# Tuning an antibody against a GreA/GreB helical surface

The surface this antibody Fv covers is formed by two helical stretches of a GreA/GreB transcription elongation factor N-terminal domain-containing protein from the Microgenomates group. Between them, they present exposed leucines, glutamines and a scattering of charged side chains.

Target sequence: MNKNVKQEKLKLWKKQQAELEEQLSLAMVKKGEAAQEGDLRENAKYQDAAEQADLLSARLNNIQKMIKELEQNG

Starting design: VH: QVQLVQSGAEVKKPGASVKVSCKASGYTFTDDHINWVRQAPGQGLEWMGNINPKNGKTNYNEKFKNRVTMTRDTSTSTVYMELSSLRSEDTAVYYCARLGVGGFDYWGQGTLVTVSS VL: DIVMTQSPDSLAVSLGERATINCKSSQSLLNDVIQYNFLTWYQQKPGQPPKLLIYWDSIRESGVPDRFSGSGSGTDFTLTISSLQAEDVAVYYCQNEYRYPLTFGGGTKVEIK

Modelled complex:
């Protein structure tokens, strides 16, 4: 892989990683807050936060793996 | 080279069940959600659900919740989708697809399931 | 469920001309913290599985030609092919990836005029 192309991909993916980490952190906070209220009115907020956390966590895991592979593969 | 290889075509009668397999290779199997998407002849794409191979947790489209079961076998790097109580409108190509950073970045070749009396 | 509505159902465009495909979501796909729309575009040719083109509304997947671009604003999204090539004849699908179920649009068939 061309060194400039590799560096540009790493820069993009590390930016996306940081953005996903921030989103996941917020989703986990919302999930925890919704779980603490514990009534039927807050059940939809918990479900929404849990679904977002699942999706974001999967995406974050994938981008972390791609960064690791690119750094090792050269 | 990531690959998802699916089991072969199936012909079923109404009321039967079908179980389609999807074997993953070229990456760490437990890292990525596997999604199932079907496409009836001449029709669009319909998301059925997914499974996290790490822990087996599933998310199903409510449309299929009572008829679909997704499982995985980490020792063979394989996910399965079973659809029960088949009807003629279940005739479709069934795809497995890996969730990437965004979008489904790798797809299996598809498995045609034909339901006819 | 988020309903994804594509328009037009089919589109005929001369070689080298611009093709524009629209997709509307029934709810916003925008994450208000990081300003990305979780919308994905796929290309599908007959007898083949879909191929990922664009994710997060505007980010082109590796290996996708730069004549493909995406843009959008929460609920209104556009896939543009700036100069249609013969190999671009396909059906194009948008997909909600913001929340489950991960629903698809109905598809837009692109043909050469």
């Amino acid at each position: 892989m061309n060194k400039n192309v590799k560096q540009e991909k790493l820069k993009l993916w590390k930016k996306q990683q940081a953005e996903l980490e921030e989103q996941l952190s917020l989703a986990m906070v919302k999930k925890g807050e919704a779980a603490q209220e514990g009534d039927l009115r807050e059940n939809a907020k918990y479900q929404d936060a849990a679904e977002q956390a699942d999706l974001l966590s999967a995406r974050l895991n994938n981008i972390q793996k791609m960064i690791k592979e690119l750094e090792q593969n050269g | 080279q990531v690959q998802l290889v699916q089991s072969g075509a199936e012909v079923k009668k109404p009321g039967a069940s079908v179980k389609v397999s999807c074997k993953a290779s070229g990456y760490t199997f437990t890292d990525d959600h596997i999604n199932w998407v079907r496409q009836a002849p001449g029709q669009g794409l319909e998301w059925m659900g997914n499974i996290n191979p790490k822990n087996g947790k599933t998310n199903y489209n409510e449309k299929f919740k009572n008829r679909v079961t997704m499982t995985r076998d980490t020792s063979t790097s394989t996910v399965y989708m079973e659809l029960s109580s088949l009807r003629s409108e279940d005739t479709a190509v069934y795809y497995c697809a890996r969730l990437g950073v965004g979008g489904f970045d790798y797809w299996g070749q598809g498995t045609l399931v034909t339901v006819s009396s | 469920d988020i309903v994804m509505t594509q328009s037009p159902d089919s589109l005929a465009v001369s070689l080298g001309e611009r093709a524009t495909i629209n997709c509307k979501s029934s709810q916003s796909l925008l994450n208000d913290v990081i300003q990305y729309n979780f919308l994905t575009w796929y290309q599908q040719k007959p007898g083949q599985p879909p191929k990922l083109l664009i994710y997060w509304d505007s980010i082109r997947e590796s290996g996708v030609p730069d004549r493909f671009s995406g843009s959008g604003s929460g609920t209104d999204f556009t896939l543009t092919i700036s100069s249609l090539q013969a190999e671009d004849v396909a059906v194009y699908y948008c997909q909600n990836e913001y929340r489950y179920p991960l629903t698809f649009g109905g598809g837009t068939k692109v043909e050469i005029k």

Numbering is sequential along each chain. Antibody residues carry a VH or VL prefix, and all others belong to the target. The structures and binding effects described here are computed estimates that only experiments could confirm.

At the outset, VL lies across target residues Q16 to L26 and D48 to R59, while VH covers D54 to M66. Each candidate is built on, and compared with, the best design so far: the current lead.

## 1. What does lysine do at VL position 100?

VL Y100→K, in CDR-L3, is predicted to weaken binding. The tyrosine rests against E51 and L55 and hydrogen-bonds to D54. Lysine might seem suited to those acidic neighbors, but it lacks the ring's broad surface. The model cannot place this candidate reliably, so that explanation is only an inference.

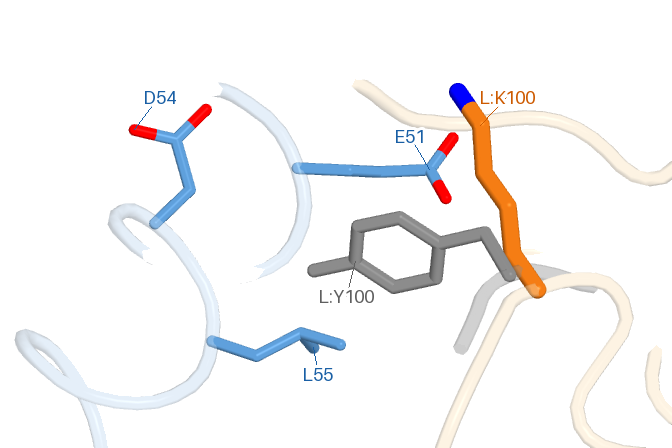
VL Y100→K beside target E51, D54 and L55, with the old side chain in gray, the new one in orange and target residues in blue. Dashes in these pictures mark polar contacts in a single prediction; only those that persist from model to model count as bonds in the text.

## 2. How do two aromatic swaps in CDR-L3 fare?

With VL Y98→F and VL Y100→H, predicted binding is weaker. VL Y98 hydrogen-bonds to Q52 through its backbone, which phenylalanine could in principle still do. Histidine offers L55 a smaller, more polar ring. The pose is uncertain, and neither mutation can be singled out.

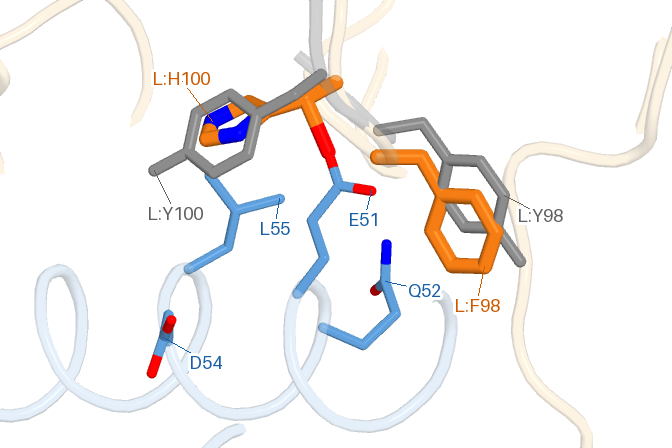
VL Y98→F and VL Y100→H near target E51, Q52, D54 and L55.

## 3. What happens when both CDR-L1 and CDR-L3 change?

VL N31→I with VL R99→K is predicted to be beneficial. Isoleucine gives up the asparagine's hydrogen bond to Q23 but still nestles against it. Lysine loses the arginine's salt bridge with D48, only grazing D48, Q52 and L55. A better nonpolar fit at Q23 is possible, though the contacts do not explain the gain. Both mutations enter the current lead.

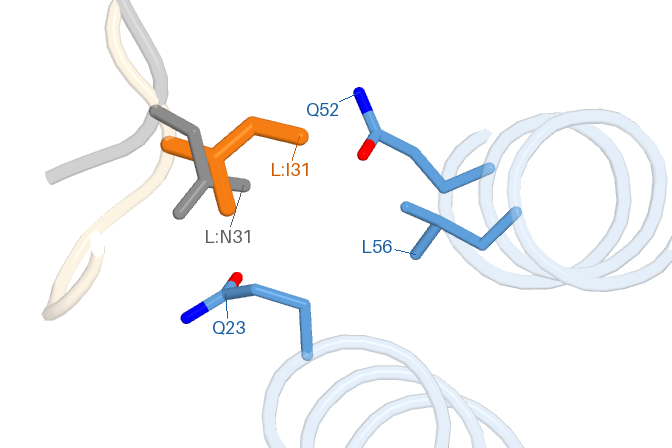
VL N31→I with target Q23, Q52 and L56.

## 4. What follows from changing the residues facing R59 and L55?

VL E97→Y plus VL L102→N makes the candidate far less likely to bind, by the model, and no dependable pose emerges. The glutamate forms a salt bridge and a backbone hydrogen bond with R59, while the leucine sits against L55. Removing a charge partner and putting a polar amide beside a leucine could each be costly.

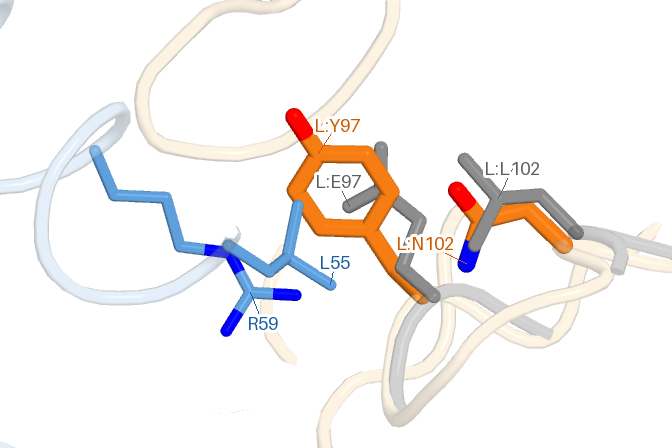
VL E97→Y and VL L102→N with target L55 and R59.

## 5. How does CDR-H3 respond to different hydrophobic shapes?

VH L99→V together with VH V101→F is predicted to be strongly deleterious. VH L99 only brushes L55, A58 and N62, whereas VH V101 fits against N62 and I63. The branched valine might disturb the loop, or the ring might sit awkwardly, but the modelled complex is too uncertain to tell.

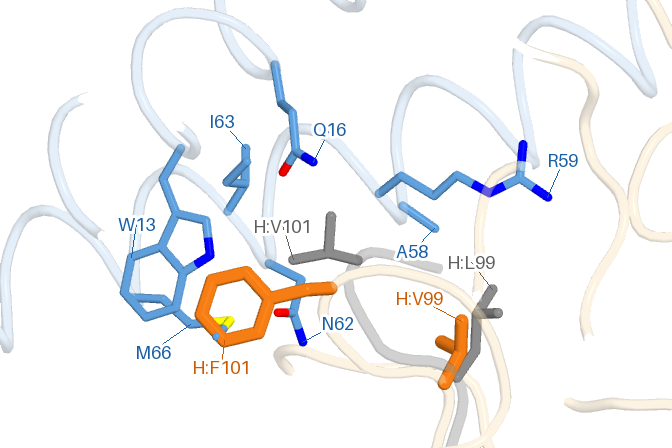
VH L99→V and VH V101→F laid onto the earlier design's pose, near target W13, R59, N62, I63 and M66.

## 6. What do serine in CDR-H3 and arginine in CDR-L2 bring?

For VH L99→S with VL W56→R, predicted binding is weaker, with no settled pose. The tryptophan covers Q16 and L20, a surface that a flexible, charged arginine may match poorly. VH L99 makes little target contact but could support its loop, so either mutation may contribute.

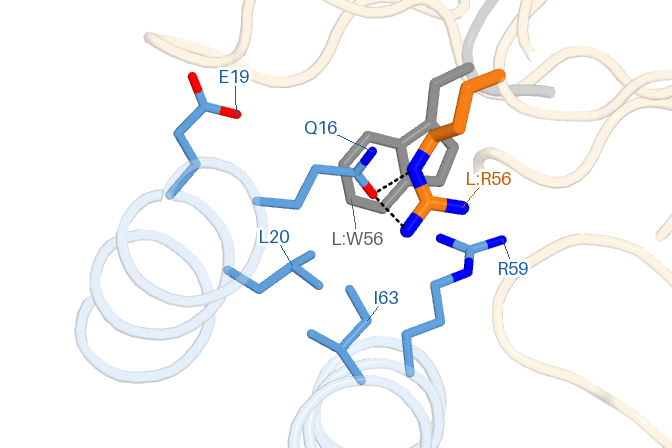
VL W56→R among target Q16, E19, L20, R59 and I63.

## 7. What if two nonpolar contacts become polar?

The pair VH V101→D and VL I31→S is predicted to weaken binding. Aspartate would bring a charge to the valine's spot beside N62 and hydrophobic I63, and serine offers Q23 less surface than isoleucine. Both costs are plausible, but the model finds no trustworthy arrangement to check them against.

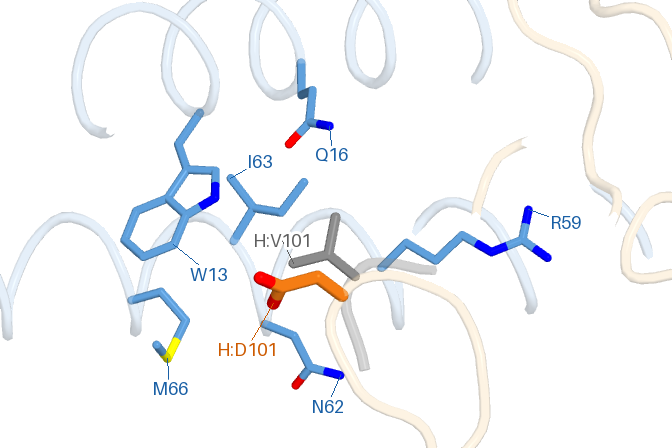
VH V101→D with target W13, Q16, R59, N62, I63 and M66.

## 8. What does tyrosine do at VH position 101?

VH V101→Y is predicted to be neutral. The ring reaches beyond N62 and I63 to W13, R59 and M66, and the residue hydrogen-bonds to W13 and, through backbone, to R59. Elsewhere, the VH D32 salt bridge with K65 and the VH H33 contact with A58 disappear, perhaps cancelling the gains. The current lead keeps valine.

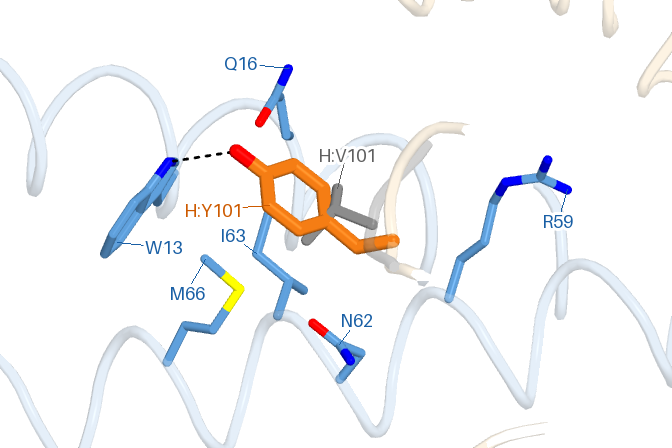
VH V101→Y with target W13, R59, N62, I63 and M66.

## 9. Does side-chain size matter at VL position 31?

VL I31→V leaves predicted binding about the same. Valine still leans on Q23, and nearby VL V33 gains a backbone hydrogen bond to that glutamine. Isoleucine's extra carbon appears dispensable, but without a clear gain the current lead is unchanged.

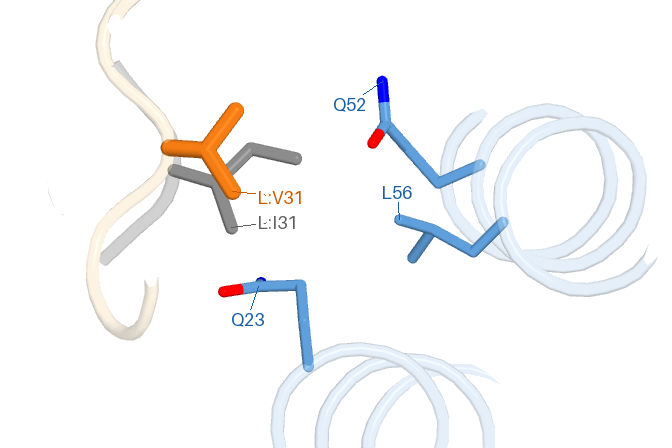
VL I31→V with target Q23, Q52 and L56.

## 10. How do proline and tryptophan fare in the VL loops?

VL I31→P with VL Y100→W is predicted to be neutral, and neither is kept. Proline maintains the Q23 contact. Tryptophan still covers E51 and L55, but both its predecessor's hydrogen bond to D54 and that of VH H33 are gone.

New backbone hydrogen bonds, from VL D32 and VL V33 to Q23 and from VH V101 to N62, may compensate, although that valine no longer sits snugly against N62.

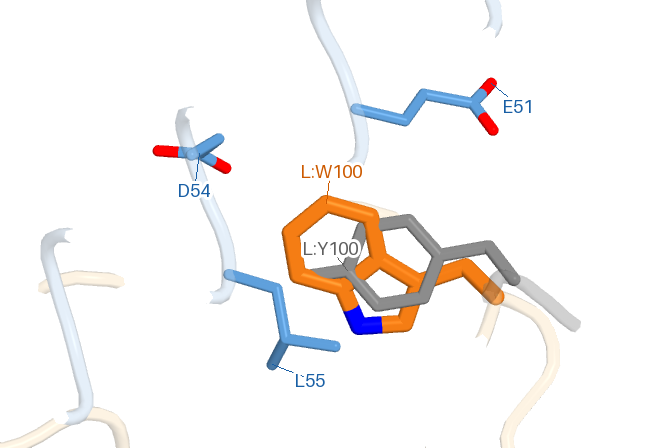
VL Y100→W with target E51, D54 and L55.

## 11. What happens at the edges of the interface?

With VL D32→N in CDR-L1 and VL S62→Y in CDR-L2, predicted binding is essentially unchanged. Asparagine gives up the salt bridge with K30, while tyrosine turns a glancing contact with K9 into a closer one. These effects may offset each other, or both may be small. The current lead stands.

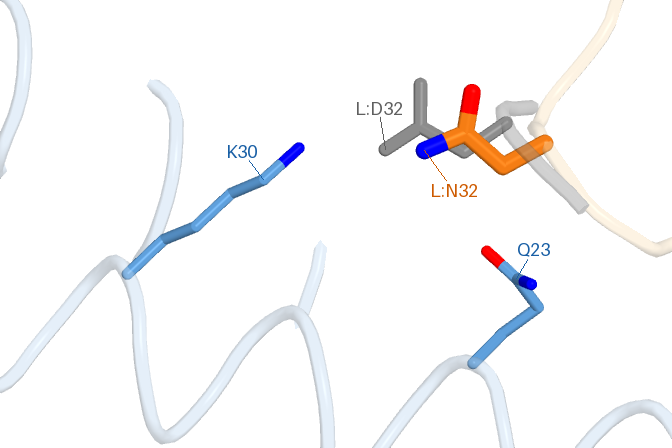
VL D32→N with target Q23 and K30.

## 12. What do leucine and proline do in the CDR3 loops?

VH G100→L combined with VL Y98→P is predicted to weaken binding sharply, leaving the pose unresolved. The glycine lies lightly against R59 and N62, and VL Y98 makes a backbone hydrogen bond to Q52. Proline restricts the backbone and removes its amide hydrogen, while leucine adds bulk, so either loop could be distorted.

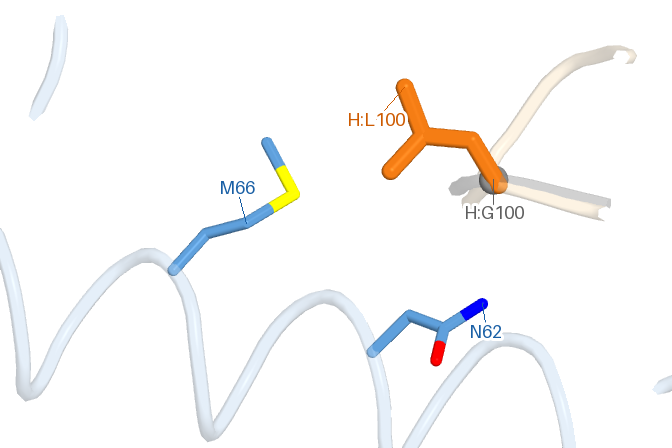
VH G100→L with target N62 and M66.

## 13. What comes of lengthening one aliphatic side chain and shortening another?

VH V101→L with VL I34→V is predicted to be neutral and is not carried forward. Leucine lies against R59 and I63, with backbone hydrogen bonds to R59 and N62, and VL K99 gains a salt bridge with D48. The shorter VL V34 keeps E19 but loses Q23, which may balance the account.

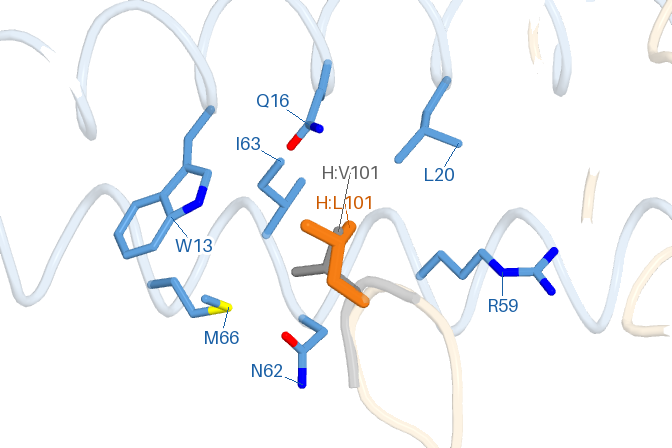
VH V101→L with target W13, R59, N62, I63 and M66.

## 14. How does a more polar CDR-H3 fare?

With VH G100→N and VH V101→H, predicted binding is stronger. Asparagine, like glycine, only skims R59 and N62. Histidine contacts R59, N62, I63 and M66, makes backbone hydrogen bonds to R59 and N62, and also bonds to N62 through its side chain. A compact ring with polar atoms seems suited to this mixed patch.

VH G102 also gains a backbone hydrogen bond to R59, and VL K99 pairs with D48. Both mutations join the current lead.

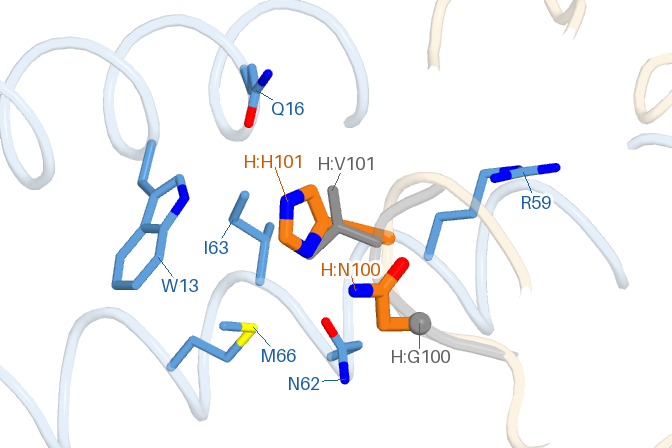
VH G100→N and VH V101→H with target W13, R59, N62, I63 and M66.

## 15. What do isoleucine and arginine do at position 100 of each chain?

VH N100→I with VL Y100→R is predicted to be deleterious. Locally, both look attractive: isoleucine settles against N62 and M66, and arginine keeps the E51 and L55 contacts while forming salt bridges with E51 and D54.

However, VH H33 loses its contacts with D54 and A58, and VH D31 loses its backbone hydrogen bond to N61 and comes near the like-charged E69. Those changes may outweigh the new interactions.

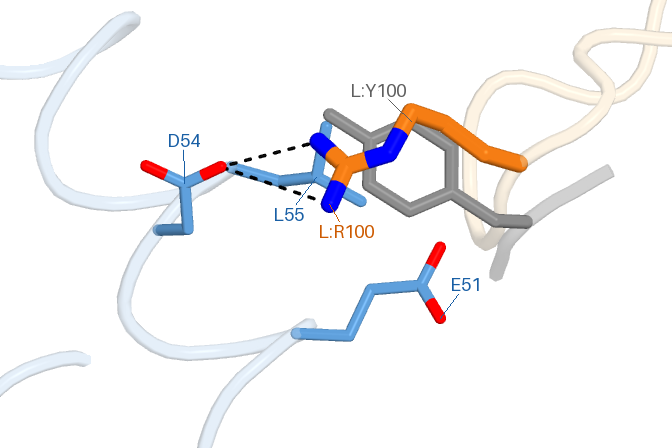
VL Y100→R with target E51, D54 and L55.

## 16. What about glycine in CDR-H3 and phenylalanine in CDR-L3?

VH N100→G with VL L102→F is predicted to strengthen binding, and both are adopted. The restored glycine makes the same faint contacts as asparagine, suggesting that histidine drove the gain in candidate 14. Phenylalanine takes over the L55 contact, perhaps covering it more fully.

VH K57 gains a salt bridge with D54, and VL Y100 a backbone hydrogen bond to E51. VH H33 again loses D54 and A58, so that loss alone cannot explain the previous result, and the VH G102 bond to R59 also goes.

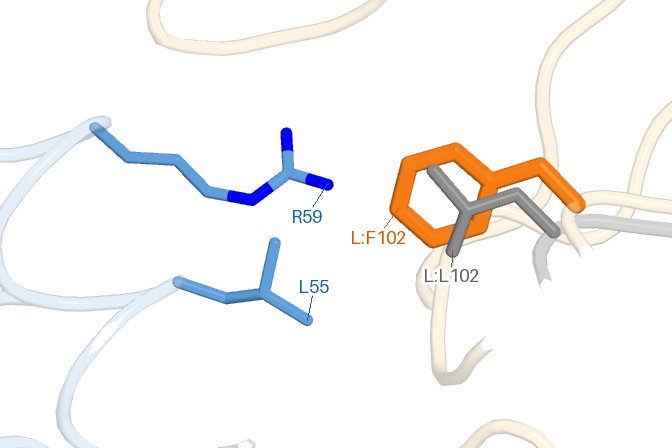
VL L102→F with target L55 and R59.

## 17. Does a peripheral CDR-L1 residue matter?

VL Y36→K makes the candidate more likely to bind, by the model, and it becomes the current lead. Tyrosine only grazes K15 and E19, and lysine makes no lasting target contact, although VL Y98 now rests against Q52. The contacts offer no clear explanation, and an effect on loop shape or overall charge is only a possibility.

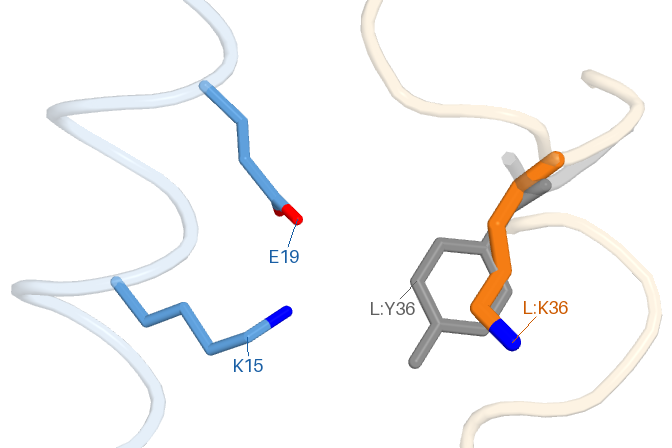
VL Y36→K with target K15 and E19.

## 18. What do isoleucine in CDR-H3 and arginine in CDR-L3 change?

With VH H101→I and VL K99→R, predicted binding is much weaker, so neither is kept. Arginine restores the salt bridge with D48. Isoleucine touches I63 and M66 and keeps a backbone hydrogen bond to R59, but loses histidine's W13 contact and its hydrogen bonds to N62. VL Y55 and VL Y98 also lose close contact with Q16 and Q52. Removing histidine is a likely cause, though the pair does not isolate it.

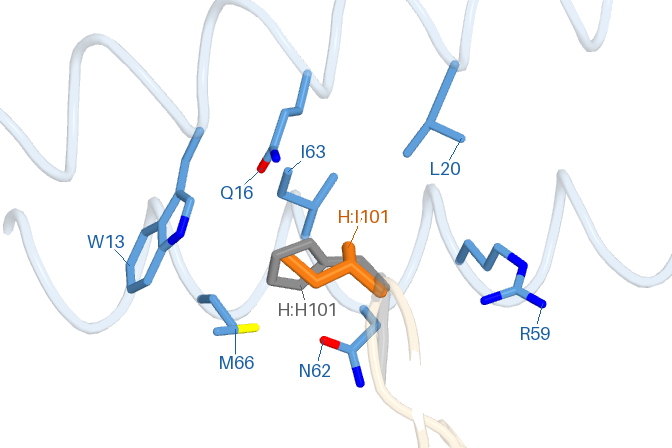
VH H101→I with target W13, R59, N62, I63 and M66.

## What does this target want from a binder?

The best design is candidate 17, carrying VH V101→H and VL N31→I, Y36→K, R99→K and L102→F. Its predicted binding is far stronger than the starting design's, and its interface is modelled with confidence.

Final design: VH: QVQLVQSGAEVKKPGASVKVSCKASGYTFTDDHINWVRQAPGQGLEWMGNINPKNGKTNYNEKFKNRVTMTRDTSTSTVYMELSSLRSEDTAVYYCARLGHGGFDYWGQGTLVTVSS VL: DIVMTQSPDSLAVSLGERATINCKSSQSLLIDVIQKNFLTWYQQKPGQPPKLLIYWDSIRESGVPDRFSGSGSGTDFTLTISSLQAEDVAVYYCQNEYKYPFTFGGGTKVEIK

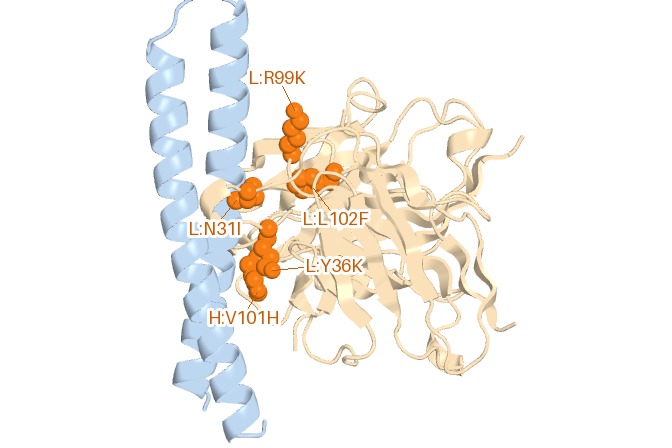
The final complex, with the target in pale blue, the binder in pale orange and side chains that differ from the start as orange spheres.

The predictions favor histidine at VH 101, where it touches W13, R59 and I63 while hydrogen-bonding to N62, and glycine beside it at VH 100. Around L55 they favor aromatic rings: tyrosine or perhaps tryptophan at VL 100, and phenylalanine at VL 102. VL W56 covers Q16 and L20, and Q23 accepts a compact nonpolar residue at VL 31. Lysine is favored at VL 36 for reasons that remain unclear.

The final model pairs VL E97 with R59, VH K57 with D54, and VH D31 and VH D32 with K65. Yet added salt bridges do not guarantee stronger predicted binding, as the arginine candidates at VL 99 and VL 100 show.

The predictions disfavor lysine at VL 100. With less certainty, because the mutations came in pairs, they also argue against removing VL E97 or VL W56, replacing VH L99, adding bulk at VH 100, and putting aspartate at VH 101, proline at VL 98 or a polar side chain at VL 102.